# Substitutions in a nanobody against a bacterial STAS domain-containing protein

Target sequence: MLRITITTRPEGVTVALEGRLAGPWVDELARCWKALTVTQDARAVCVELDAVTFIDAAGKALLGTMHEQGVALAASGCMTRAILEEIREH

Starting nanobody (VHH) sequence: EVQLVESGGGLVQPGGSLRLSCAASGFDVIYNTMAWFRQAPGKEREGVSGIISILGDTYYADSVKGRFTISSDNAKNTVYLQMNSLRPEDTAVYYCARGAIFIDGWWDESEYDYWGKGTLVTVSS

The site on this STAS domain-containing protein combines strand residues near the N-terminus, including Arg3, Ile4, Ile6 and Thr8, with helical residues such as Trp25, Glu28, Arg31, Cys32, Ala35 and Leu36. Of the nanobody's three binding loops, CDR1 starts between the strand and helical surfaces, CDR2 lies against the helical one, and CDR3 reaches the N-terminal strand.

The target–binder complexes are models, and every binding outcome is predicted from them rather than measured. Numbering runs sequentially along each chain and follows no antibody scheme. Substitutions are always in the binder, and target residues are labelled as such. Each variant is made from, and compared with, the best design so far.

## Ala100→Gly

Ala100 in CDR3 only grazes target Ile4. Removing its methyl group leaves predicted affinity about the same. Glycine lightly touches target Arg3 and Ile4, suggesting that the methyl contributes little. The starting design stays.

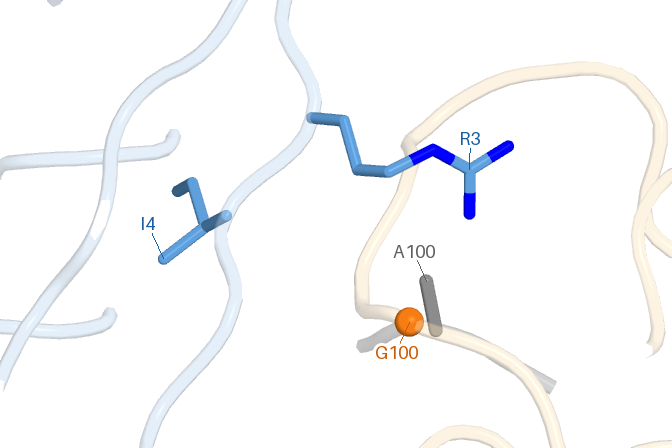
Ala100→Gly, with the old residue in gray, the new one in orange, and target Arg3 and Ile4 in blue. Dashes in these pictures mark polar contacts in a single prediction; a bond that most other predictions lack is treated as absent in the text.

## Leu55→Arg + Asp57→Gln

In CDR2, Leu55 rests against target Arg31 and Cys32, while Asp57 forms a salt bridge with that arginine. The predicted effect is strongly negative, and the pair is dropped. The model cannot place this variant reliably. Adding a positive charge beside target Arg31 while removing its acidic partner is a plausible cause, though the two substitutions cannot be judged separately.

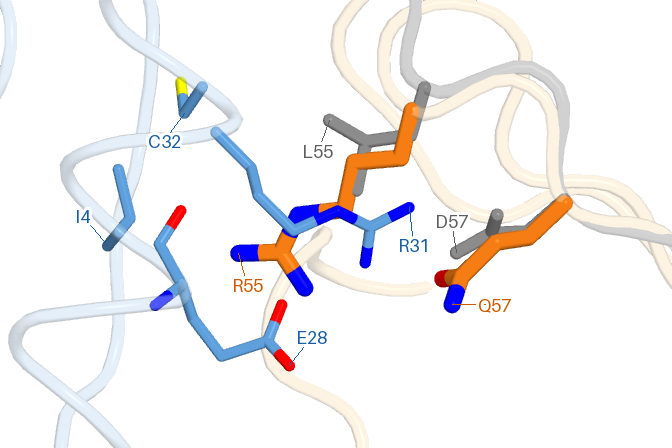
Leu55→Arg + Asp57→Gln laid onto the earlier design's pose, near target Glu28, Arg31 and Cys32.

## Asp104→Leu

Asp104 in CDR3 makes marginal contact with target Met1. The predicted effect of leucine is neutral, and it is not kept. It too merely brushes target Met1, probably burying too little surface for its hydrophobicity to matter.

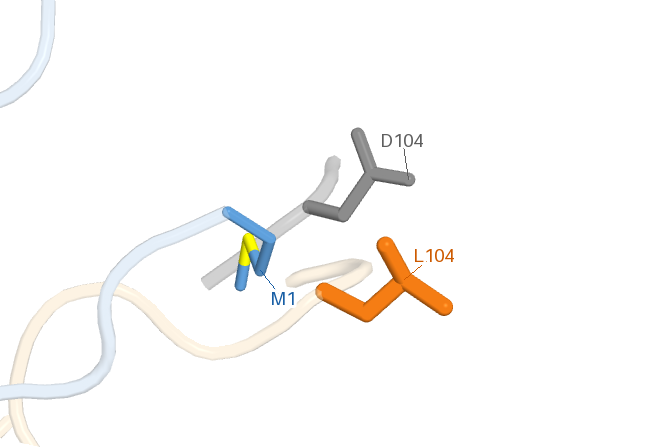
Asp104→Leu beside target Met1.

## Tyr31→Ile

Tyr31 in CDR1 spans target Ile6 and Val13 on the strands and the helical Leu36. Isoleucine is predicted to impair binding, so tyrosine stays. No dependable pose emerges; a shorter, branched side chain may be unable to cover the surface that the ring reaches.

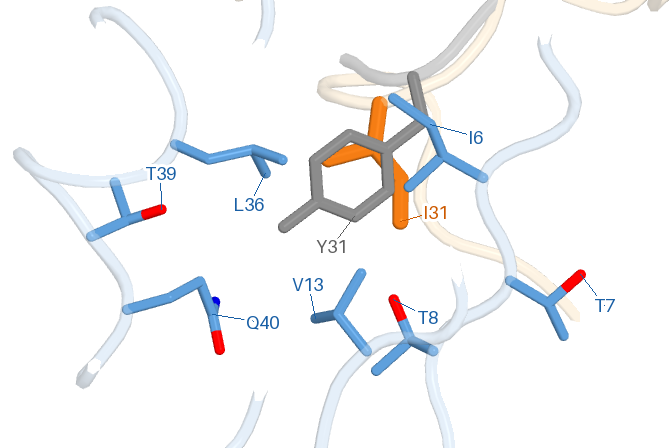
Tyr31→Ile among target Ile6, Thr8, Val13 and Leu36.

## Glu111→Tyr

Glu111 in CDR3 just reaches target Arg3. With tyrosine, predicted affinity increases, and this becomes the best design so far. Tyr111 lies against target Met1, although binder Tyr31 loses its packing with target Val13. Aromatic rings pair well with methionine, which may explain the gain in this background.

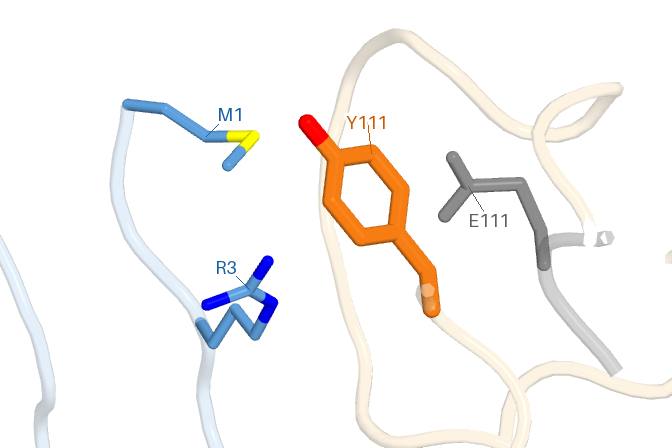
Glu111→Tyr near target Met1 and Arg3.

## Ile54→Leu

Ile54 in CDR2 sits against target Ala35 and Leu36. Leucine is predicted to boost binding and is carried forward with Tyr111. Its contacts shift to target Cys32 and Ala35. Because the two side chains are isomers, shape is the likely explanation: branching one carbon farther from the backbone may suit this helical surface.

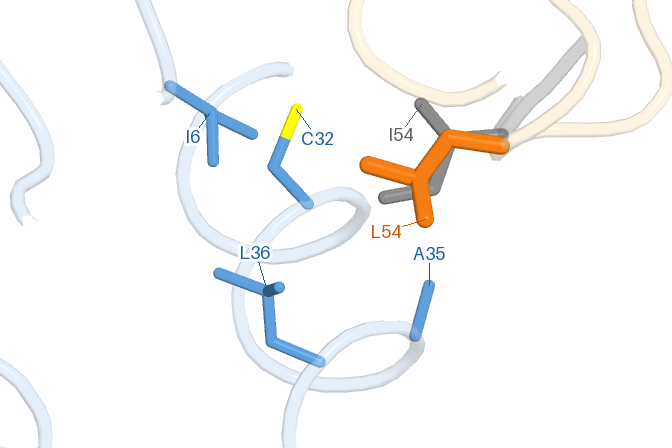
Ile54→Leu facing target Cys32, Ala35 and Leu36.

## Ile103→Val

Ile103 in CDR3 contacts target Pro24, Trp25 and Glu28. Shortening it to valine makes little difference to predicted affinity, and the substitution is not adopted. Valine retains target Trp25 and Glu28 as partners but loses Pro24, so that contact appears dispensable.

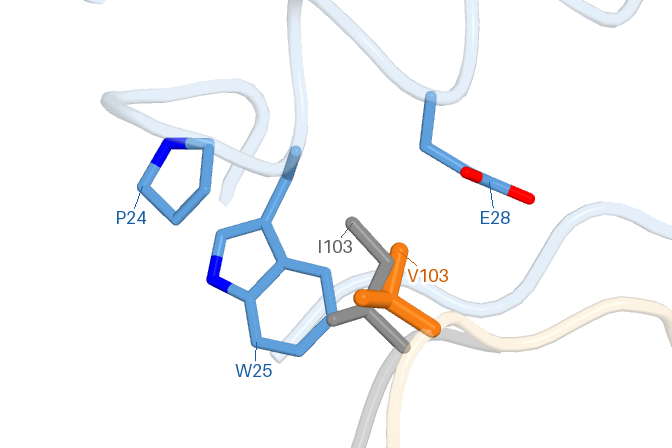
Ile103→Val beside target Pro24, Trp25 and Glu28.

## Ala100→Pro + Ile103→Gly

Ala100 now skims target Arg3, Ile4 and Thr5, while Ile103 rests on target Pro24, Trp25 and Glu28. The predicted effect is positive, and both substitutions join the best design so far.

Pro100 packs against target Arg3, whereas Gly103 only brushes target Leu2, Trp25 and Glu28. Proline restricts a backbone and glycine frees it, so together they may seat CDR3 better despite the lost packing. Neither can be credited alone.

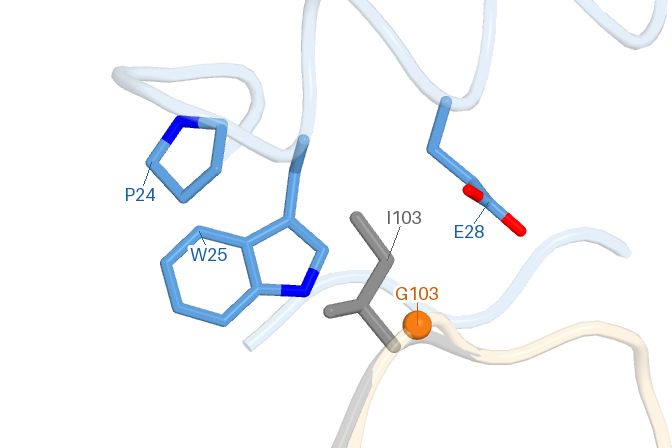
Ile103→Gly, one of the pair, with target Pro24, Trp25 and Glu28.

## Leu55→Glu

Leu55 lies against target Arg31 and Cys32, and its backbone hydrogen-bonds to the arginine. Predicted affinity decreases with glutamate, so leucine remains.

Glu55 still contacts both residues and hydrogen-bonds to the backbone of target Cys32, but it brings a negative charge close to target Glu28. Binder Leu54 and Ile101 also lose their packing against that cysteine. Repulsion and looser packing probably outweigh the new bond: a nearby arginine does not guarantee that an acid will fit.

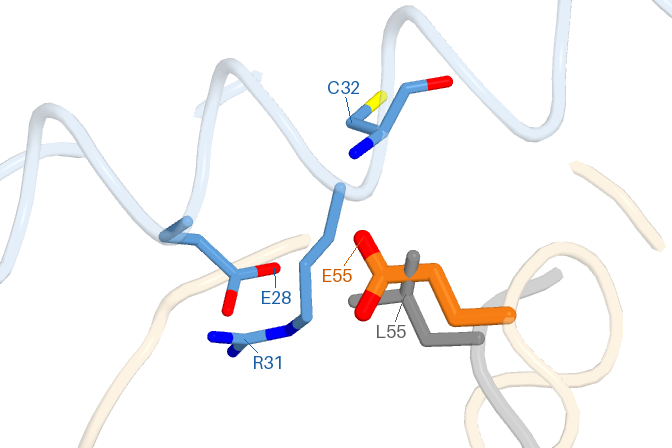
Leu55→Glu near target Glu28, Arg31 and Cys32.

## Tyr111→Glu

Tyr111, which leans on target Met1, reverts to its starting identity. Predicted affinity is essentially unchanged, and tyrosine is retained. Glu111 now forms a salt bridge with target Arg3, while binder Tyr31 loses packing with target Thr8. The bridge, absent from the starting design, may offset the lost contacts. A residue's value can depend on the substitutions made around it.

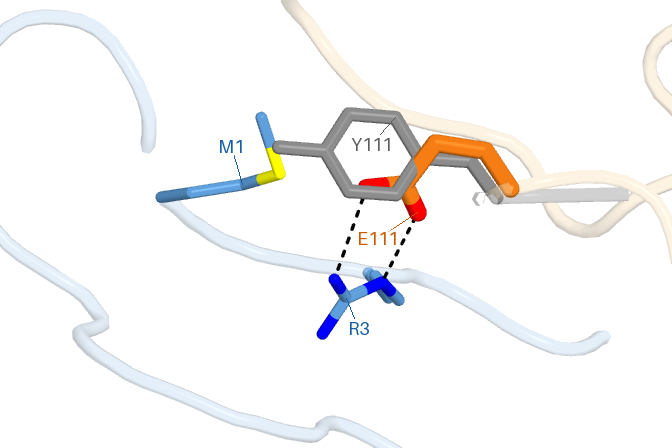
Tyr111→Glu with target Met1 and Arg3.

## Asp28→Ile

Asp28 in CDR1 initially hydrogen-bonds to target Thr8 but by this stage scarcely touches it. Isoleucine has a neutral predicted effect and is not carried forward. It does pack against target Thr8, showing that an added contact need not bring a predicted gain.

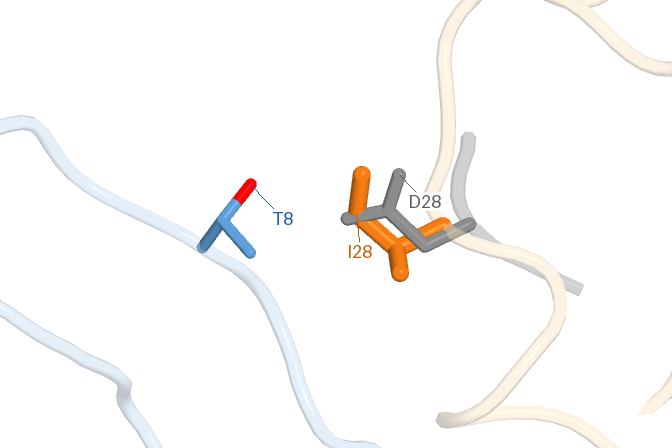
Asp28→Ile next to target Thr8.

## Tyr31→Asn + Asp57→Glu

Tyr31 covers target Ile6, Thr8 and Leu36; Asp57 pairs with target Arg31, close to the like-charged target Glu28. The substitutions are predicted to diminish binding greatly and are discarded.

Asn31 keeps contact with target Ile6 and hydrogen-bonds to Thr8 but no longer packs against Leu36. Glu57 has the same charge partners as before. Lost aromatic packing is a likely cause, though the longer acid could also contribute.

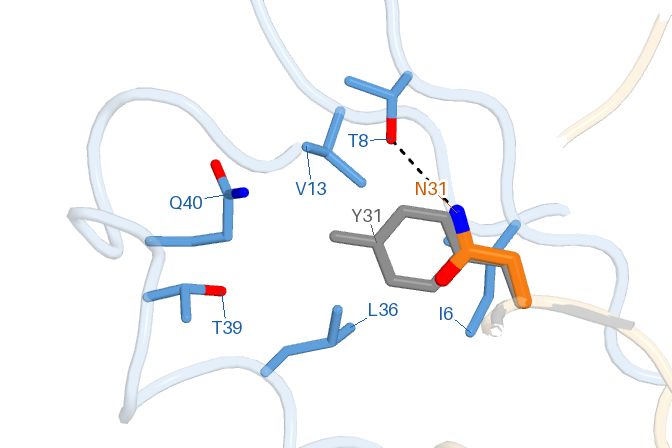
Tyr31→Asn, one of the pair, among target Ile6, Thr8 and Leu36.

## Leu54→Tyr + Asp104→Ser

Leu54 nestles against target Cys32 and Ala35, and Asp104 grazes target Met1. Predicted affinity decreases sharply, and neither substitution is kept. The variant has no reliable modelled placement. Tyrosine may be too bulky for the helical surface, but this pair alone cannot establish that.

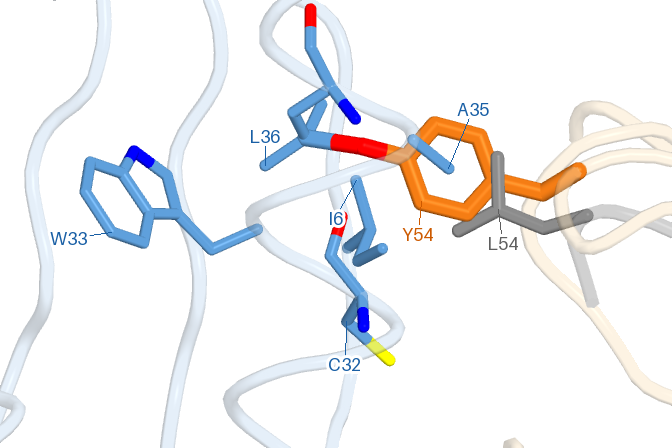
Leu54→Tyr, one of the pair, near target Cys32, Trp33, Ala35 and Leu36.

## Tyr31→Lys + Phe102→Tyr

Tyr31 contacts target Ile6, Thr8 and Leu36, while Phe102 in CDR3 rests on target Met1. This combination is predicted to impair binding severely and is set aside. Its pose is too uncertain to assign contacts. Lysine would put a charge on a largely nonpolar patch, and the added hydroxyl at 102 might carry its own cost.

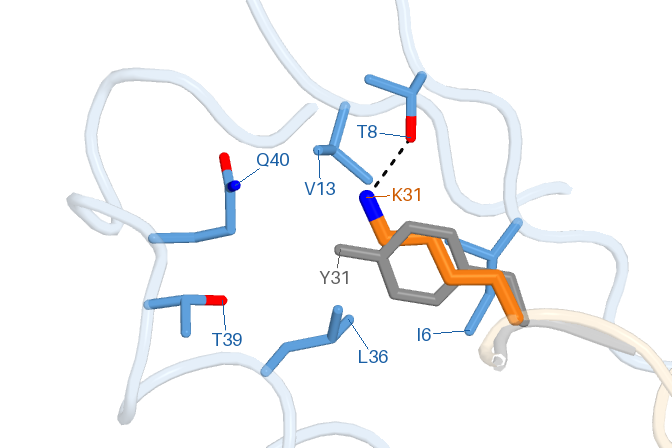
Tyr31→Lys, one of the pair, facing target Ile6, Thr8, Val13 and Leu36.

## Ile101→Gly + Tyr111→Asp

Ile101 in CDR3 links both parts of the site, with a backbone-to-backbone hydrogen bond to target Ile4 and packing against target Cys32. Tyr111 contacts target Met1. The predicted effect is strongly negative, so both stay as they are.

Gly101 only skims target Arg3, Ile4 and Thr5, and Asp111 forms a salt bridge with target Arg3. Binder Phe102 takes over the backbone bond and packs against target Ile4 and Ile6. Meanwhile, Leu54 loses target Cys32 and Pro100 loses target Arg3. This suggests that CDR3 rearranges without the isoleucine, though either substitution could contribute.

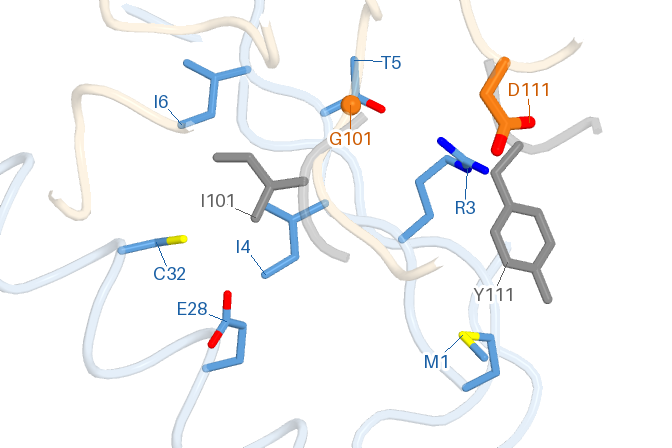
Ile101→Gly + Tyr111→Asp with target Met1, Arg3, Ile4, Ile6 and Cys32.

## Leu55→Phe + Asp104→Gly

Leu55 contacts target Arg31 and Cys32, with a backbone hydrogen bond to the former; Asp104 lightly touches target Met1. Predicted affinity decreases substantially, and the pair is dropped.

Phe55 keeps both packing partners but lacks the hydrogen bond, and Gly104 makes no consistent contact. Binder Leu54 and Ile101 lose target Cys32, and Tyr31 loses target Thr8. The larger ring may displace its neighbours, or glycine may loosen CDR3.

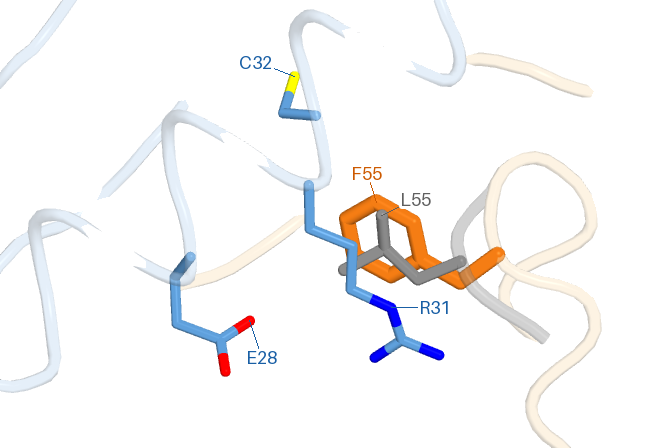
Leu55→Phe, one of the pair, beside target Glu28, Arg31 and Cys32.

## Leu54→Tyr

Leu54, seated against target Cys32 and Ala35, now changes alone. Tyrosine is predicted to diminish binding greatly, so leucine stays. Again the model finds no convincing pose. This substitution therefore suffices for a large predicted loss without Asp104→Ser, probably because the ring cannot fit where leucine and isoleucine do.

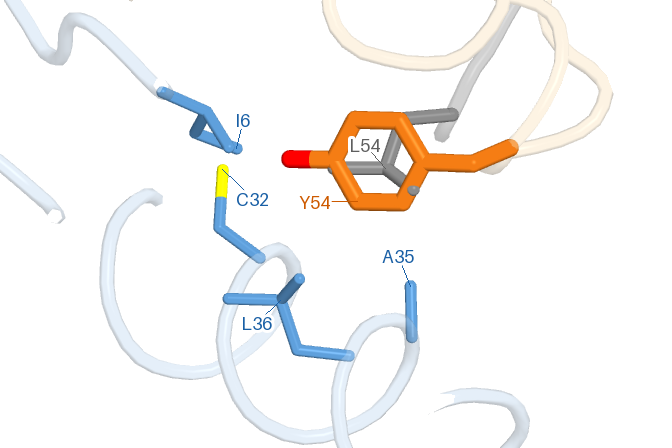
Leu54→Tyr with target Ile6, Cys32, Ala35 and Leu36.

## Ile101→Tyr

Ile101 shares a backbone hydrogen bond with target Ile4 and rests against target Cys32. The predicted effect of tyrosine is negative, and isoleucine is retained.

Tyr101 instead hydrogen-bonds to target Arg3 and packs against Arg3 and Thr5. Binder Pro100 loses target Arg3, Leu54 shifts from target Cys32 to Leu36, and Tyr31 gains hydrogen bonds to target Thr39 and Gln40. The binder appears to shift, and the new bonds seemingly fail to compensate for the original fit.

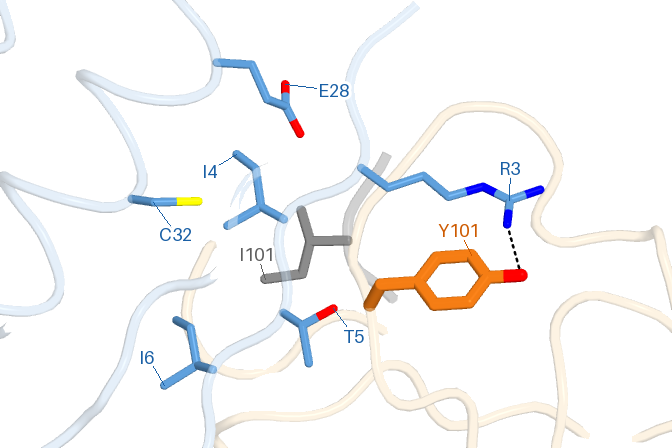
Ile101→Tyr near target Arg3, Ile4, Thr5 and Cys32.

## Asp104→Ile + Tyr111→Phe

Asp104 grazes target Met1, and Tyr111 packs against it. Together the substitutions are predicted to impair binding, and neither is adopted. Ile104 reaches target Trp25, while Phe111 preserves the methionine contact. These contacts do not explain the loss.

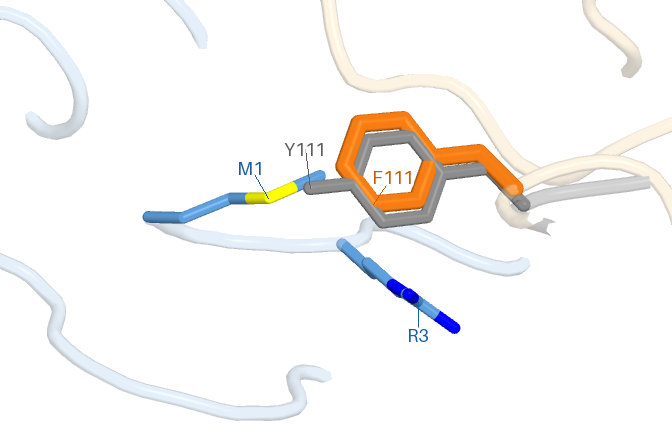
Tyr111→Phe, one of the pair, beside target Met1 and Arg3.

## Ile54→Leu + Ala100→Pro + Ile103→Gly + Glu111→Tyr

The best design overall carries these four substitutions: EVQLVESGGGLVQPGGSLRLSCAASGFDVIYNTMAWFRQAPGKEREGVSGIISLLGDTYYADSVKGRFTISSDNAKNTVYLQMNSLRPEDTAVYYCARGPIFGDGWWDESYYDYWGKGTLVTVSS

Its predicted binding is far better than that of the starting nanobody, with moderate confidence in the modelled interface.

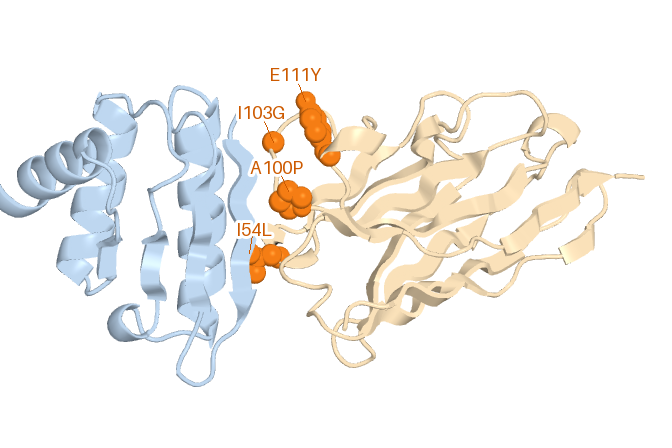
The final complex, with the target in pale blue, the binder in pale orange, and side chains that differ from the start as orange spheres.

## What this target wants from a binder

On the helical surface, the predictions favor medium-sized aliphatic side chains: Leu54 against target Cys32 and Ala35, and Leu55 against target Arg31 and Cys32. Asp57 supplies a salt bridge to that arginine. Between the helical and strand surfaces, they favor the aromatic Tyr31 over target Ile6, Thr8 and Leu36, and Ile101 linking target Ile4 to Cys32.

Near the target's N-terminus, the models favor Pro100 against target Arg3, in combination with Gly103. The rings of Phe102 and Tyr111 meet target Met1, although glutamate at 111 serves about equally well when it pairs with target Arg3. Positions 28 and 104 each tolerate the single hydrophobic substitution tried, without predicted gain.

The predictions argue against tyrosine at 54 or 101, an acid at 55 near target Glu28, and giving up the ring at 31. Arginine or phenylalanine at 55 and glycine at 101 also look unfavorable, though they appear only in pairs. Several variants with weaker predicted binding lose packing around target Cys32, so preserving that fit looks more valuable than adding polar contacts elsewhere.